Researcher: This site on Stress response kinase A, from the PVC group, mixes exposed acids and bases with aromatic and aliphatic patches. A binder has to cover the greasy parts without stranding the charges beside them.

The target is: MKGAGEDQTGLRADFSSLLPDAVLDAVERATGQRCSGVIRALPSYINRVYTVGMENGERVVAKFYRPGRWGRAAILDEHAFVRACADEEIPVIAPLPLAQGGTLGDADGIAFALFTQRGGRPVEPADPGNALWGRLGALLARIHRVGERAPAPARLTLHPLTATTSDLDYLLDHAFLEPREAARLEAFGGDLLDAVAPLFDGVETIRLHGDCQHTNVLERPDSGLFLIDFDDMMNGPPVQDVWMLLPGRAVSARAELEQIIEGYESFRAFDRASVRLIEPLRAMRMTYYLAWCARQAHDASFLQNHPEWGTRAFWARELAELEEQLAVIRETGDHCGAL

The starting minibinder, of 94 residues, is: MTEEEVMEELQEIQMEINKAFEELRDKKRDKNEDGDDDDELDDEIKELFEQAKELREKAKRILREDFDDDDVDYYYVISYFFKPYEYYYWRFPR

Predicted structure:
């Protein structure tokens, strides 16, 4: 298991230089302050994250970005968006300015950033809280008011013909599909793109969180809701930040959706026609998730947590569910007419 | 409990949740191939989400014995172990 992904690919995650001393040295250079020597690696999938104790008793979070996944400009676009949100006093965790300027450091070729240590409890989407859905909507709208001010030019735009095509291409090239599996995915991809690409004509595009799901929405008893982990920050329709919070399909989660929209509209108008994009976006996110898995399938920790990754049984399940989602999209379009 | 023991127990909880959902995915697929529309399966899906909620609350209690709610460790550990569950959350509409 260990090292198996590295033996099977021409690419490997290159965090081998991140020994504890290297992390401490990077943090000391970036802060201009001495570390206490206390360091703890936190579990993570794509990046490597550490908490680092400082001599003054404070702790910082050091996030090291996976080499080859994001370019420097793409990371800085994320940082600029989060900092713009923090400048508007929106509850987010923004990257810290570094001693040499900017927000992005380099540790032996690995880009990294520092954050204040702030935790919280992830919200439970099924738990009734008075006005929870409305509070989520209001938070998203405040973030989106910042997001509409400028694009993120080095980040993707969430569109079937670009983002989802890229994910499909990655899977066909790098997921080691058997010929039947590849043919099935390719047929699904063509059918999906034909069905949903026209729906994105003229759709509003703003900077988004991109991965707004319940484990990325935290609550503190005395400070309320806040949003973390902008790694998937992208340009796209505002509804992308809404639908993963819903407990089901758009048609069956109408009450929750109405409450989110109501809270959202306290700060920003919500285009209700964009609700038609939710099921297309679900299929696109299912495809994205598979590509997300494939990009780290050589990591020992990923394989330990996903022992069935890449098996025939795995792909049979995933492909069938993609096809079911496409059928839902086609059925919904038939009943809604204009979709 | 030691940190290692906490992480092992959380891993076991995550795998228990994943296994239960994978078994239900297979059962749903078999019924779809037969053309069945089954209210009993819908009830089973609801029950599985309630079971997963109980397991998640157990995981949170284990973590709170060793980590403060305000500690970033609590967030990263929960997020890591429940990432596959997030996929199931919006995969099984209810």
């Amino acid at each position: 298991m260990k090292g198996a992904g590295e033996d099977q690919t021409g690419l490997r995650a290159d965090f081998s230089s991140l020994l504890p001393d290297a992390v401490l040295d990077a943090v000391e250079r970036a802060t201009g302050q001495r570390c206490s020597g206390v360091i703890r690696a936190l579990p993570s999938y794509i990046n490597r994250v550490y908490t680092v104790g400082m001599e003054n008793g404070e702790r910082v979070v050091a996030k090291f970005y996976r080499p080859g996944r994001w370019g420097r400009a793409a990371i800085l676009d994320e940082h600029a968006f989060v900092r713009a949100c923090a400048d508007e006093e929106i509850p987010v965790i923004a990257p810290l300015p570094l001693a040499q300027g900017g927000t992005l450091g380099d540790a032996d070729g690995i880009a990294f950033a520092l954050f204040t240590q702030r935790g919280g409890r992830p919200v439970e989407p099924a738990d009734p809280g008075n006005a929870l859905w409305g509070r989520l909507g209001a938070l998203l709208a405040r973030i989106h008011r910042v997001g509409e001010r400028a694009p993120a030019p080095a980040r993707l735009t969430l569109h079937p013909l670009t983002a989802t095509t890229s994910d499909l291409d990655y899977l066909l090239d790098h997921a080691f599909l058997e010929p039947r599996e590849a043919a099935r995915l390719e047929a699904f991809g063509g059918d999906l793109l034909d069905a949903v690409a026209p729906l994105f004509d003229g759709v509003e595009t703003i900077r988004l969180h991109g991965d707004c799901q319940h484990t990325n929405v935290l609550e503190r008893p005395d400070s309320g809701l806040f949003l973390i982990d902008f790694d998937d920050m992208m340009n796209g329709p505002p509804v992308q930040d809404v639908w993963m919070l819903l407990p089901g399909r758009a048609v069956s989660a109408r009450a929750e959706l109405e409450q989110i929209i109501e809270g959202y509209e306290s700060f920003r108008a919500f285009d209700r026609a964009s609700v038609r994009l939710i099921e297309p976006l679900r299929a696109m996110r299912m495809t994205y998730y598979l590509a997300w898995c494939a990009r780290q399938a050589h990591d020992a920790s990923f394989l330990q947590n996903h022992p069935e990754w890449g098996t025939r049984a795995f792909w049979a399940r995933e492909l069938a569910e993609l096809e079911e989602q496409l059928a839902v999209i086609r059925e919904t379009g038939d009943h809604c007419g204009a979709l | 409990m030691t940190e290692e023991e906490v992480m092992e127990e959380l891993q076991e909880i995550q795998m228990e949740i994943n296994k239960a959902f994978e078994e239900l995915r297979d059962k749903k697929r078999d019924k779809n191939e037969d053309g069945d529309d089954d209210d009993e399966l819908d009830d089973e899906i609801k029950e599985l989400f309630e079971q997963a909620k109980e397991l998640r609350e157990k995981a949170k209690r284990i973590l709170r014995e060793d980590f403060d709610d305000d500690d970033v460790d609590y967030y990263y550990v929960i997020s890591y172990f429940f990432k596959p569950y997030e996929y199931y959350y919006w995969r099984f509409p209810r």

Modeller: Every structure and binding outcome here is a computed prediction, with no assay behind it. Each mutant is compared with its parent, the best design so far.

Researcher: Binder E57, in helix 2, sits near the like charge of target E124. Does E57->P push affinity up or down?

Modeller: Far down, in the prediction. P57 has no stable target contact. Proline probably disrupts the helix, outweighing any relief from repulsion.

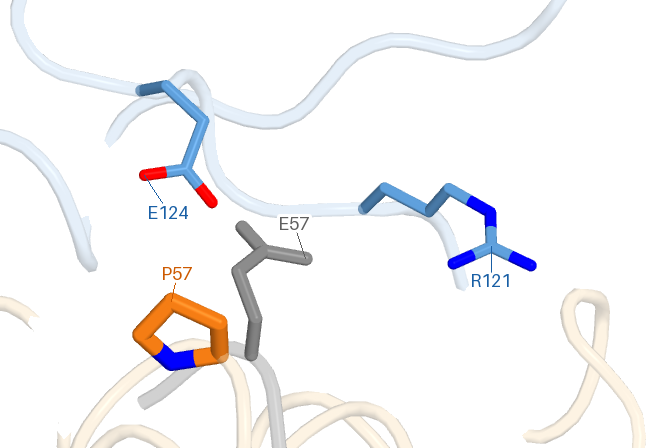
E57->P is shown near target R121 and E124, with the old side chain gray, the new one orange and target residues blue. The close-ups each come from a single predicted structure, whose polar contacts are dashed; the text goes by what most predictions agree on, which may be fewer bonds.

Researcher: Binder V72, in helix 3, rests against target V61 and Q117. After V72->H, does the binder attach better?

Modeller: No, it is predicted to attach about as before, so the parent stays. Histidine keeps both contacts and adds target R118, suggesting room for a larger residue but little reward.

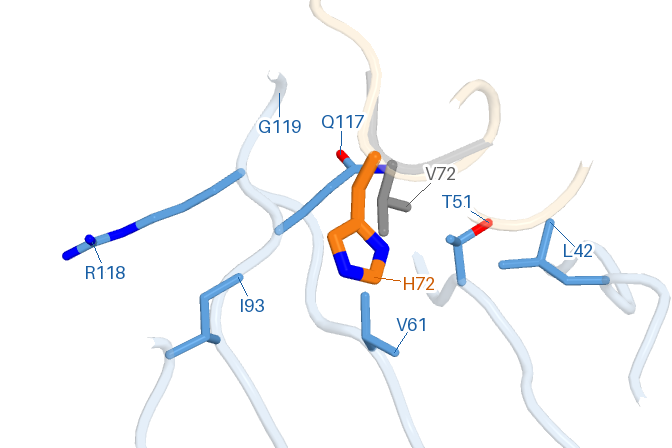
V72->H is shown with target V61, Q117 and R118.

Researcher: Binder Q11, in helix 1, hydrogen-bonds to target N305, and binder Y74, in helix 3, lies against target R121 and P122. Tell me whether Q11->S with Y74->D affects binding.

Modeller: It seems to: predicted binding weakens greatly, and the binder cannot be placed reliably. Trading a ring for a short acid may remove important packing, but either substitution could be responsible.

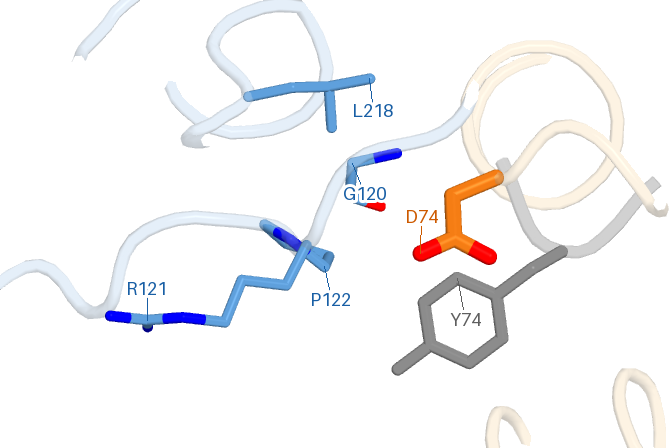
Y74->D is shown with target G120, R121, P122 and L218.

Researcher: Binder K83, in helix 3, touches target Y45 and W292 and pairs with D211. Binder P93, in the tail, meets target G248 and R249. Which way do K83->S and P93->R move affinity?

Modeller: Sharply down, as modelled, with no trustworthy arrangement of the complex. Serine may be too short for lysine's contacts, and arginine may repel target R249; the effects cannot be separated.

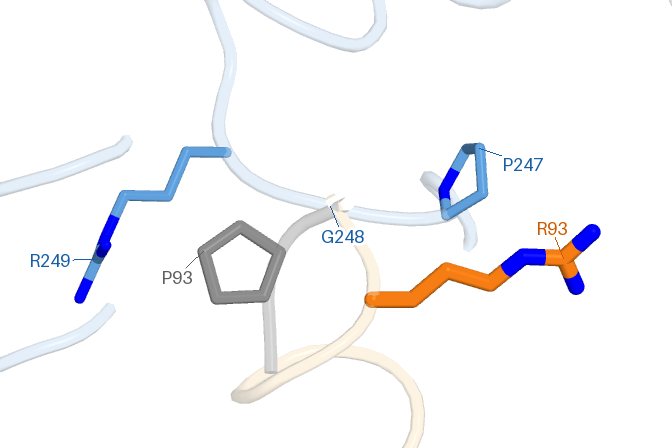
P93->R is shown with target P247, G248 and R249.

Researcher: Binder R56, in helix 2, forms a salt bridge with target E124. Is attachment better after R56->N?

Modeller: No, the binder is predicted to attach less well. N56 finds no lasting partner, probably because a short, neutral amide cannot replace arginine's reach and charge.

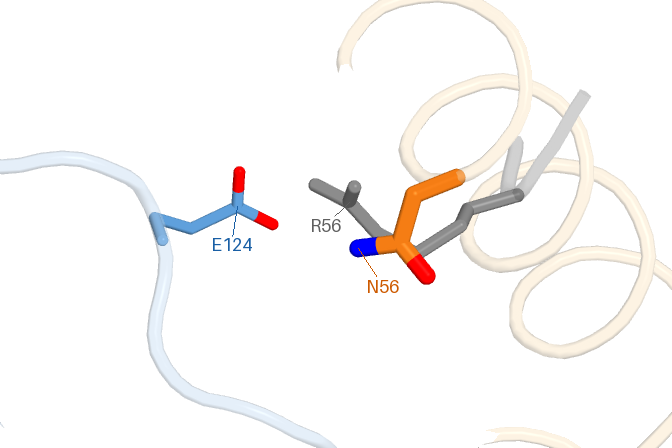
R56->N is shown with target E124.

Researcher: Binder Y87, in helix 3, leans on target Y289 and hydrogen-bonds to E318. Does Y87->F affect binding?

Modeller: It seems to: computed binding weakens. The ring still meets Y289, but the bond to E318 is gone, suggesting that the hydroxyl matters.

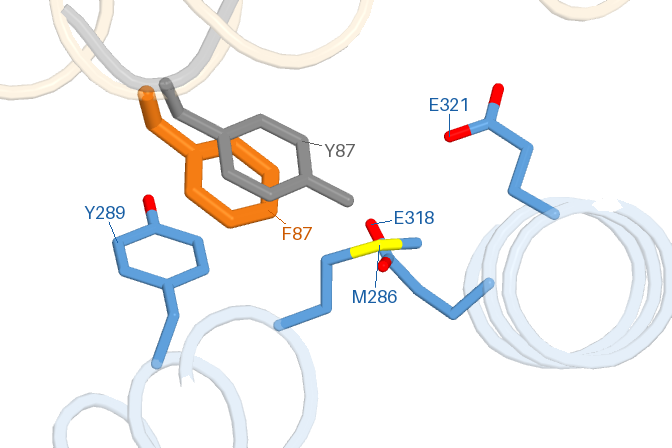
Y87->F is shown with target Y289 and E318.

Researcher: Binder E3, in helix 1, pairs with target R40. Binder R91, in helix 3, touches target M286 and pairs with E321. Do E3->I and R91->N raise or lower affinity?

Modeller: They lower predicted affinity greatly, leaving the binder's position uncertain. Both remove a salt-bridging charge, a plausible cost that I cannot assign to either alone.

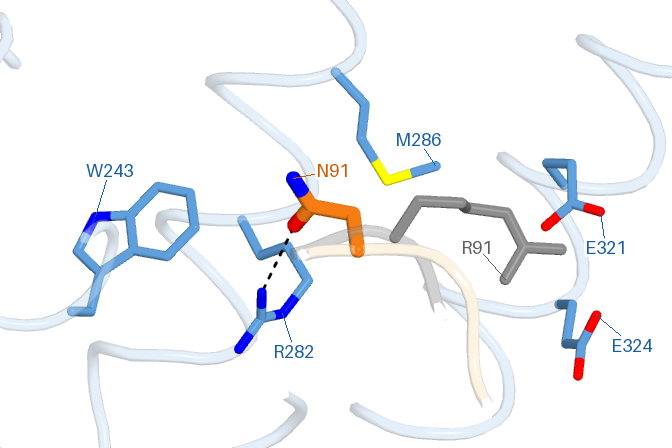
R91->N is shown with target M286 and E321.

Researcher: Binder R25, in helix 1, bridges to target E318 and E321 while lying against the positive R317. Binder I78, in helix 3, grazes target P122. Does the binder hold better with R25->M and I78->K?

Modeller: No, far less well in the prediction, and its contacts cannot be trusted. Methionine cannot form those salt bridges, and lysine might disturb the binder's own packing.

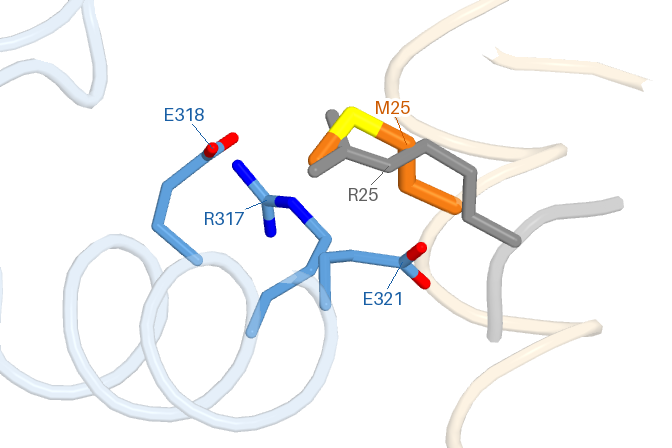
R25->M is shown with target R317, E318 and E321.

Researcher: Binder Y80, in helix 3, covers target P43, S44, Y45 and N305, hydrogen-bonding to N305 and, through its backbone, to Y45. Tell me whether Y80->I changes binding.

Modeller: Modelled binding weakens greatly, and no dependable placement emerges. Isoleucine probably cannot span this broad patch, and its side chain offers no hydrogen bond.

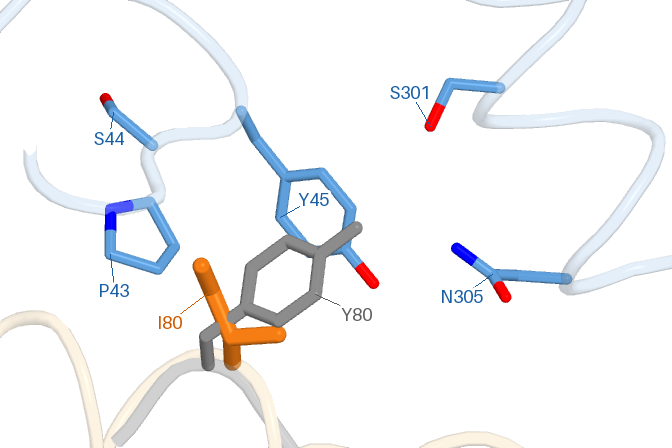
Y80->I is shown with target P43, S44, Y45 and N305.

Researcher: Binder Y85, in helix 3, contacts target H214. Does Y85->F send affinity up or down?

Modeller: Down, by prediction. F85 makes no persistent target contact, and binder R56 and Y89 lose their links to target E124 and the L245 backbone, respectively. The hydroxyl may help position this region, though the contacts don't show how.

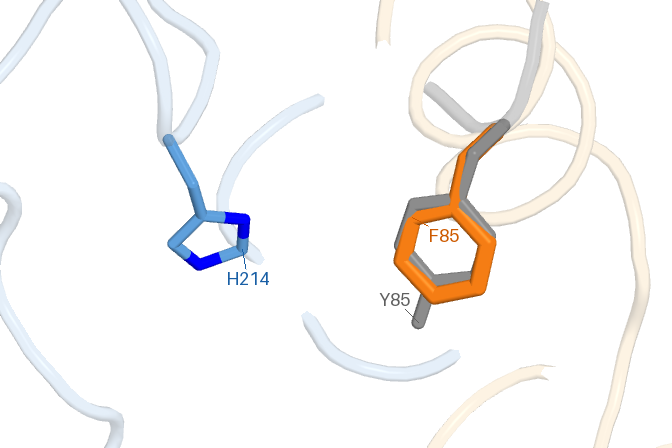
Y85->F is shown with target H214.

Researcher: Binder E86, in helix 3, sits against target Q213, H214 and T215, hydrogen-bonding to the last. Does E86->Q improve attachment?

Modeller: No, predicted attachment is about the same, and the parent is kept. Glutamine touches Q213 and T215 without the hydrogen bond, so neither that bond nor the charge appears essential.

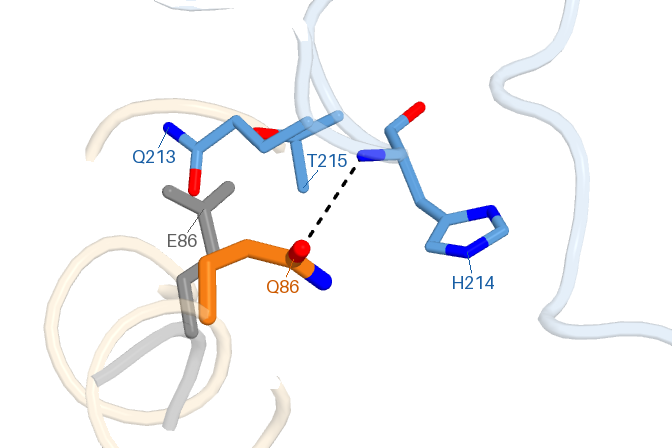
E86->Q is shown with target Q213, H214 and T215.

Researcher: Binder E22, in helix 1, pairs with target R317 but lies near the acidic E308. Binder D73, in helix 3, pairs with target R40 and touches L42. Do E22->S and D73->G affect binding?

Modeller: They seem to: predicted binding improves, and this mutant becomes the parent. Both new residues only brush the target, while binder F67 gains contact with target R40, and binder Y75 with target T215. Less repulsion from E308, or room to settle differently, may outweigh the lost salt bridges. Neither substitution can take sole credit.

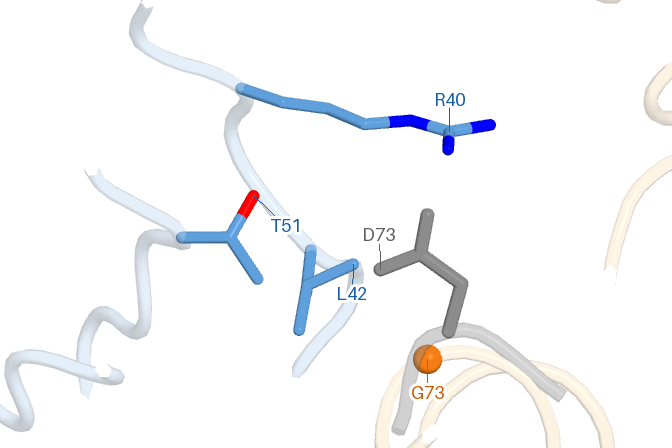
D73->G is shown with target R40, L42 and T51.

Researcher: Binder N32, in helix 1, hardly reaches target E324. Which way does N32->I push affinity?

Modeller: Up, as computed, so I32 joins S22 and G73 in the parent. It nestles against target A320, E321 and E324. Alanine's methyl and the glutamates' carbon stems probably offer a nonpolar ledge amid the charges. Binder S22 also gains a hydrogen bond to target E308.

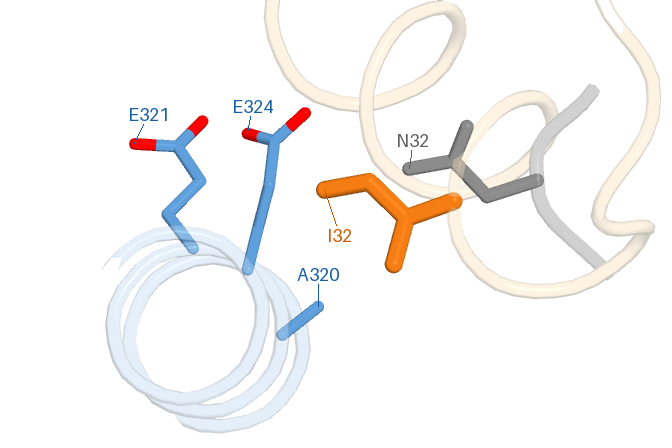
N32->I is shown with target A320, E321 and E324.

Researcher: Binder R25 still bridges to target E318 and E321 beside R317, and binder V77, in helix 3, touches target P43. Is attachment better with R25->N and V77->F?

Modeller: No, it is predicted to be far worse. F77 still meets P43, while N25 keeps only R317. The lost salt bridges are a likely cause, consistent with the R25->M mutant, although neither mutant changes R25 alone.

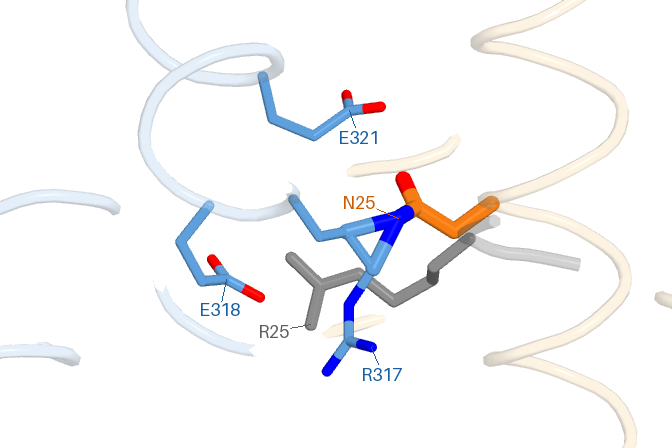
R25->N is shown with target R317, E318 and E321.

Researcher: Binder K60, in helix 2, pairs with target E124, and binder K83 rests on target Y45 and W292. Tell me whether K60->N with K83->E affects binding.

Modeller: It seems to: modelled binding weakens. N60 hydrogen-bonds to E124, and E83 keeps its aromatic neighbours while adding hydrogen bonds to target Y289 and H306. Those gains may not repay losing a salt bridge or stripping water from a carboxylate.

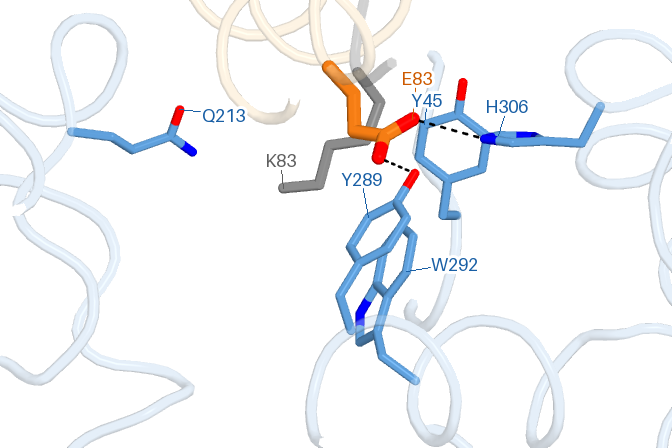
K83->E is shown with target Y45, Y289, W292 and H306.

Researcher: Binder Y75, in helix 3, fits against target G119, P122, L218 and I228. Binder F92, in the tail, skims target P247 and G248. Do Y75->K and F92->L move affinity up or down?

Modeller: Neither direction, the prediction suggests, so the parent stands. K75 keeps much of the packing, hydrogen-bonds to target N216 and pairs with D229, perhaps offsetting the lost ring. Binder L92 remains marginal.

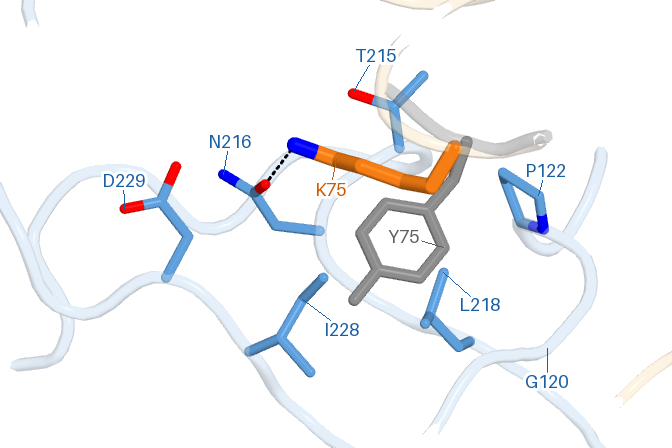
Y75->K is shown with target P122, N216, L218, I228 and D229.

Researcher: Which design comes out best overall?

Modeller: The one carrying E22->S, D73->G and N32->I. It is predicted to bind far better than the start, with a confidently modelled interface.

Its sequence is: MTEEEVMEELQEIQMEINKAFSELRDKKRDKIEDGDDDDELDDEIKELFEQAKELREKAKRILREDFDDDDVGYYYVISYFFKPYEYYYWRFPR

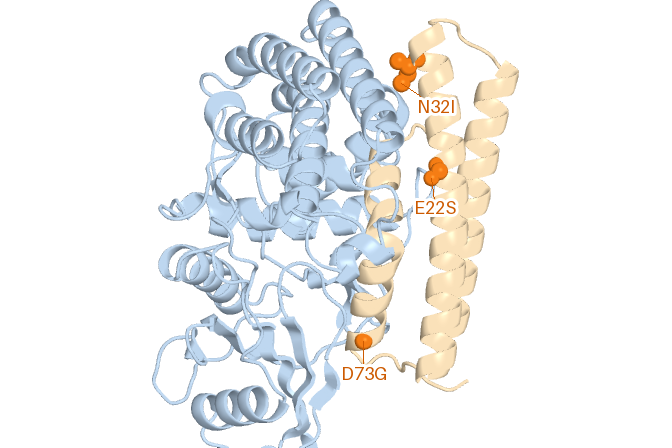
The final complex is shown with the target pale blue, the binder pale orange and side chains that differ from the start as orange spheres.

Researcher: What does this target want from a binder?

Modeller: The predictions favor an aromatic-rich helix 3, with tyrosine at 80 for the target's P43 to Y45 loop, at 87 for target Y289 and E318, and at 85 for less clear reasons. Binder W90 fits among target W243, M244 and M286, though no mutant tests it.

On helix 1, they favor a nonpolar side chain at 32 against target A320, and a small residue at 22 together with glycine at 73 in helix 3. Arginines at binder 25 and 91 appear to suit target E318 and E321, and lysine appears to suit binder 60 and 83, all on evidence from paired substitutions. Binder positions 72, 75 and 86 tolerate the replacements tried.

They argue against proline within helix 2, trading away the bases near target E124, and removing the ring at binder 80 or the hydroxyls at 85 and 87. Extra hydrogen bonds alone do not ensure better predicted binding.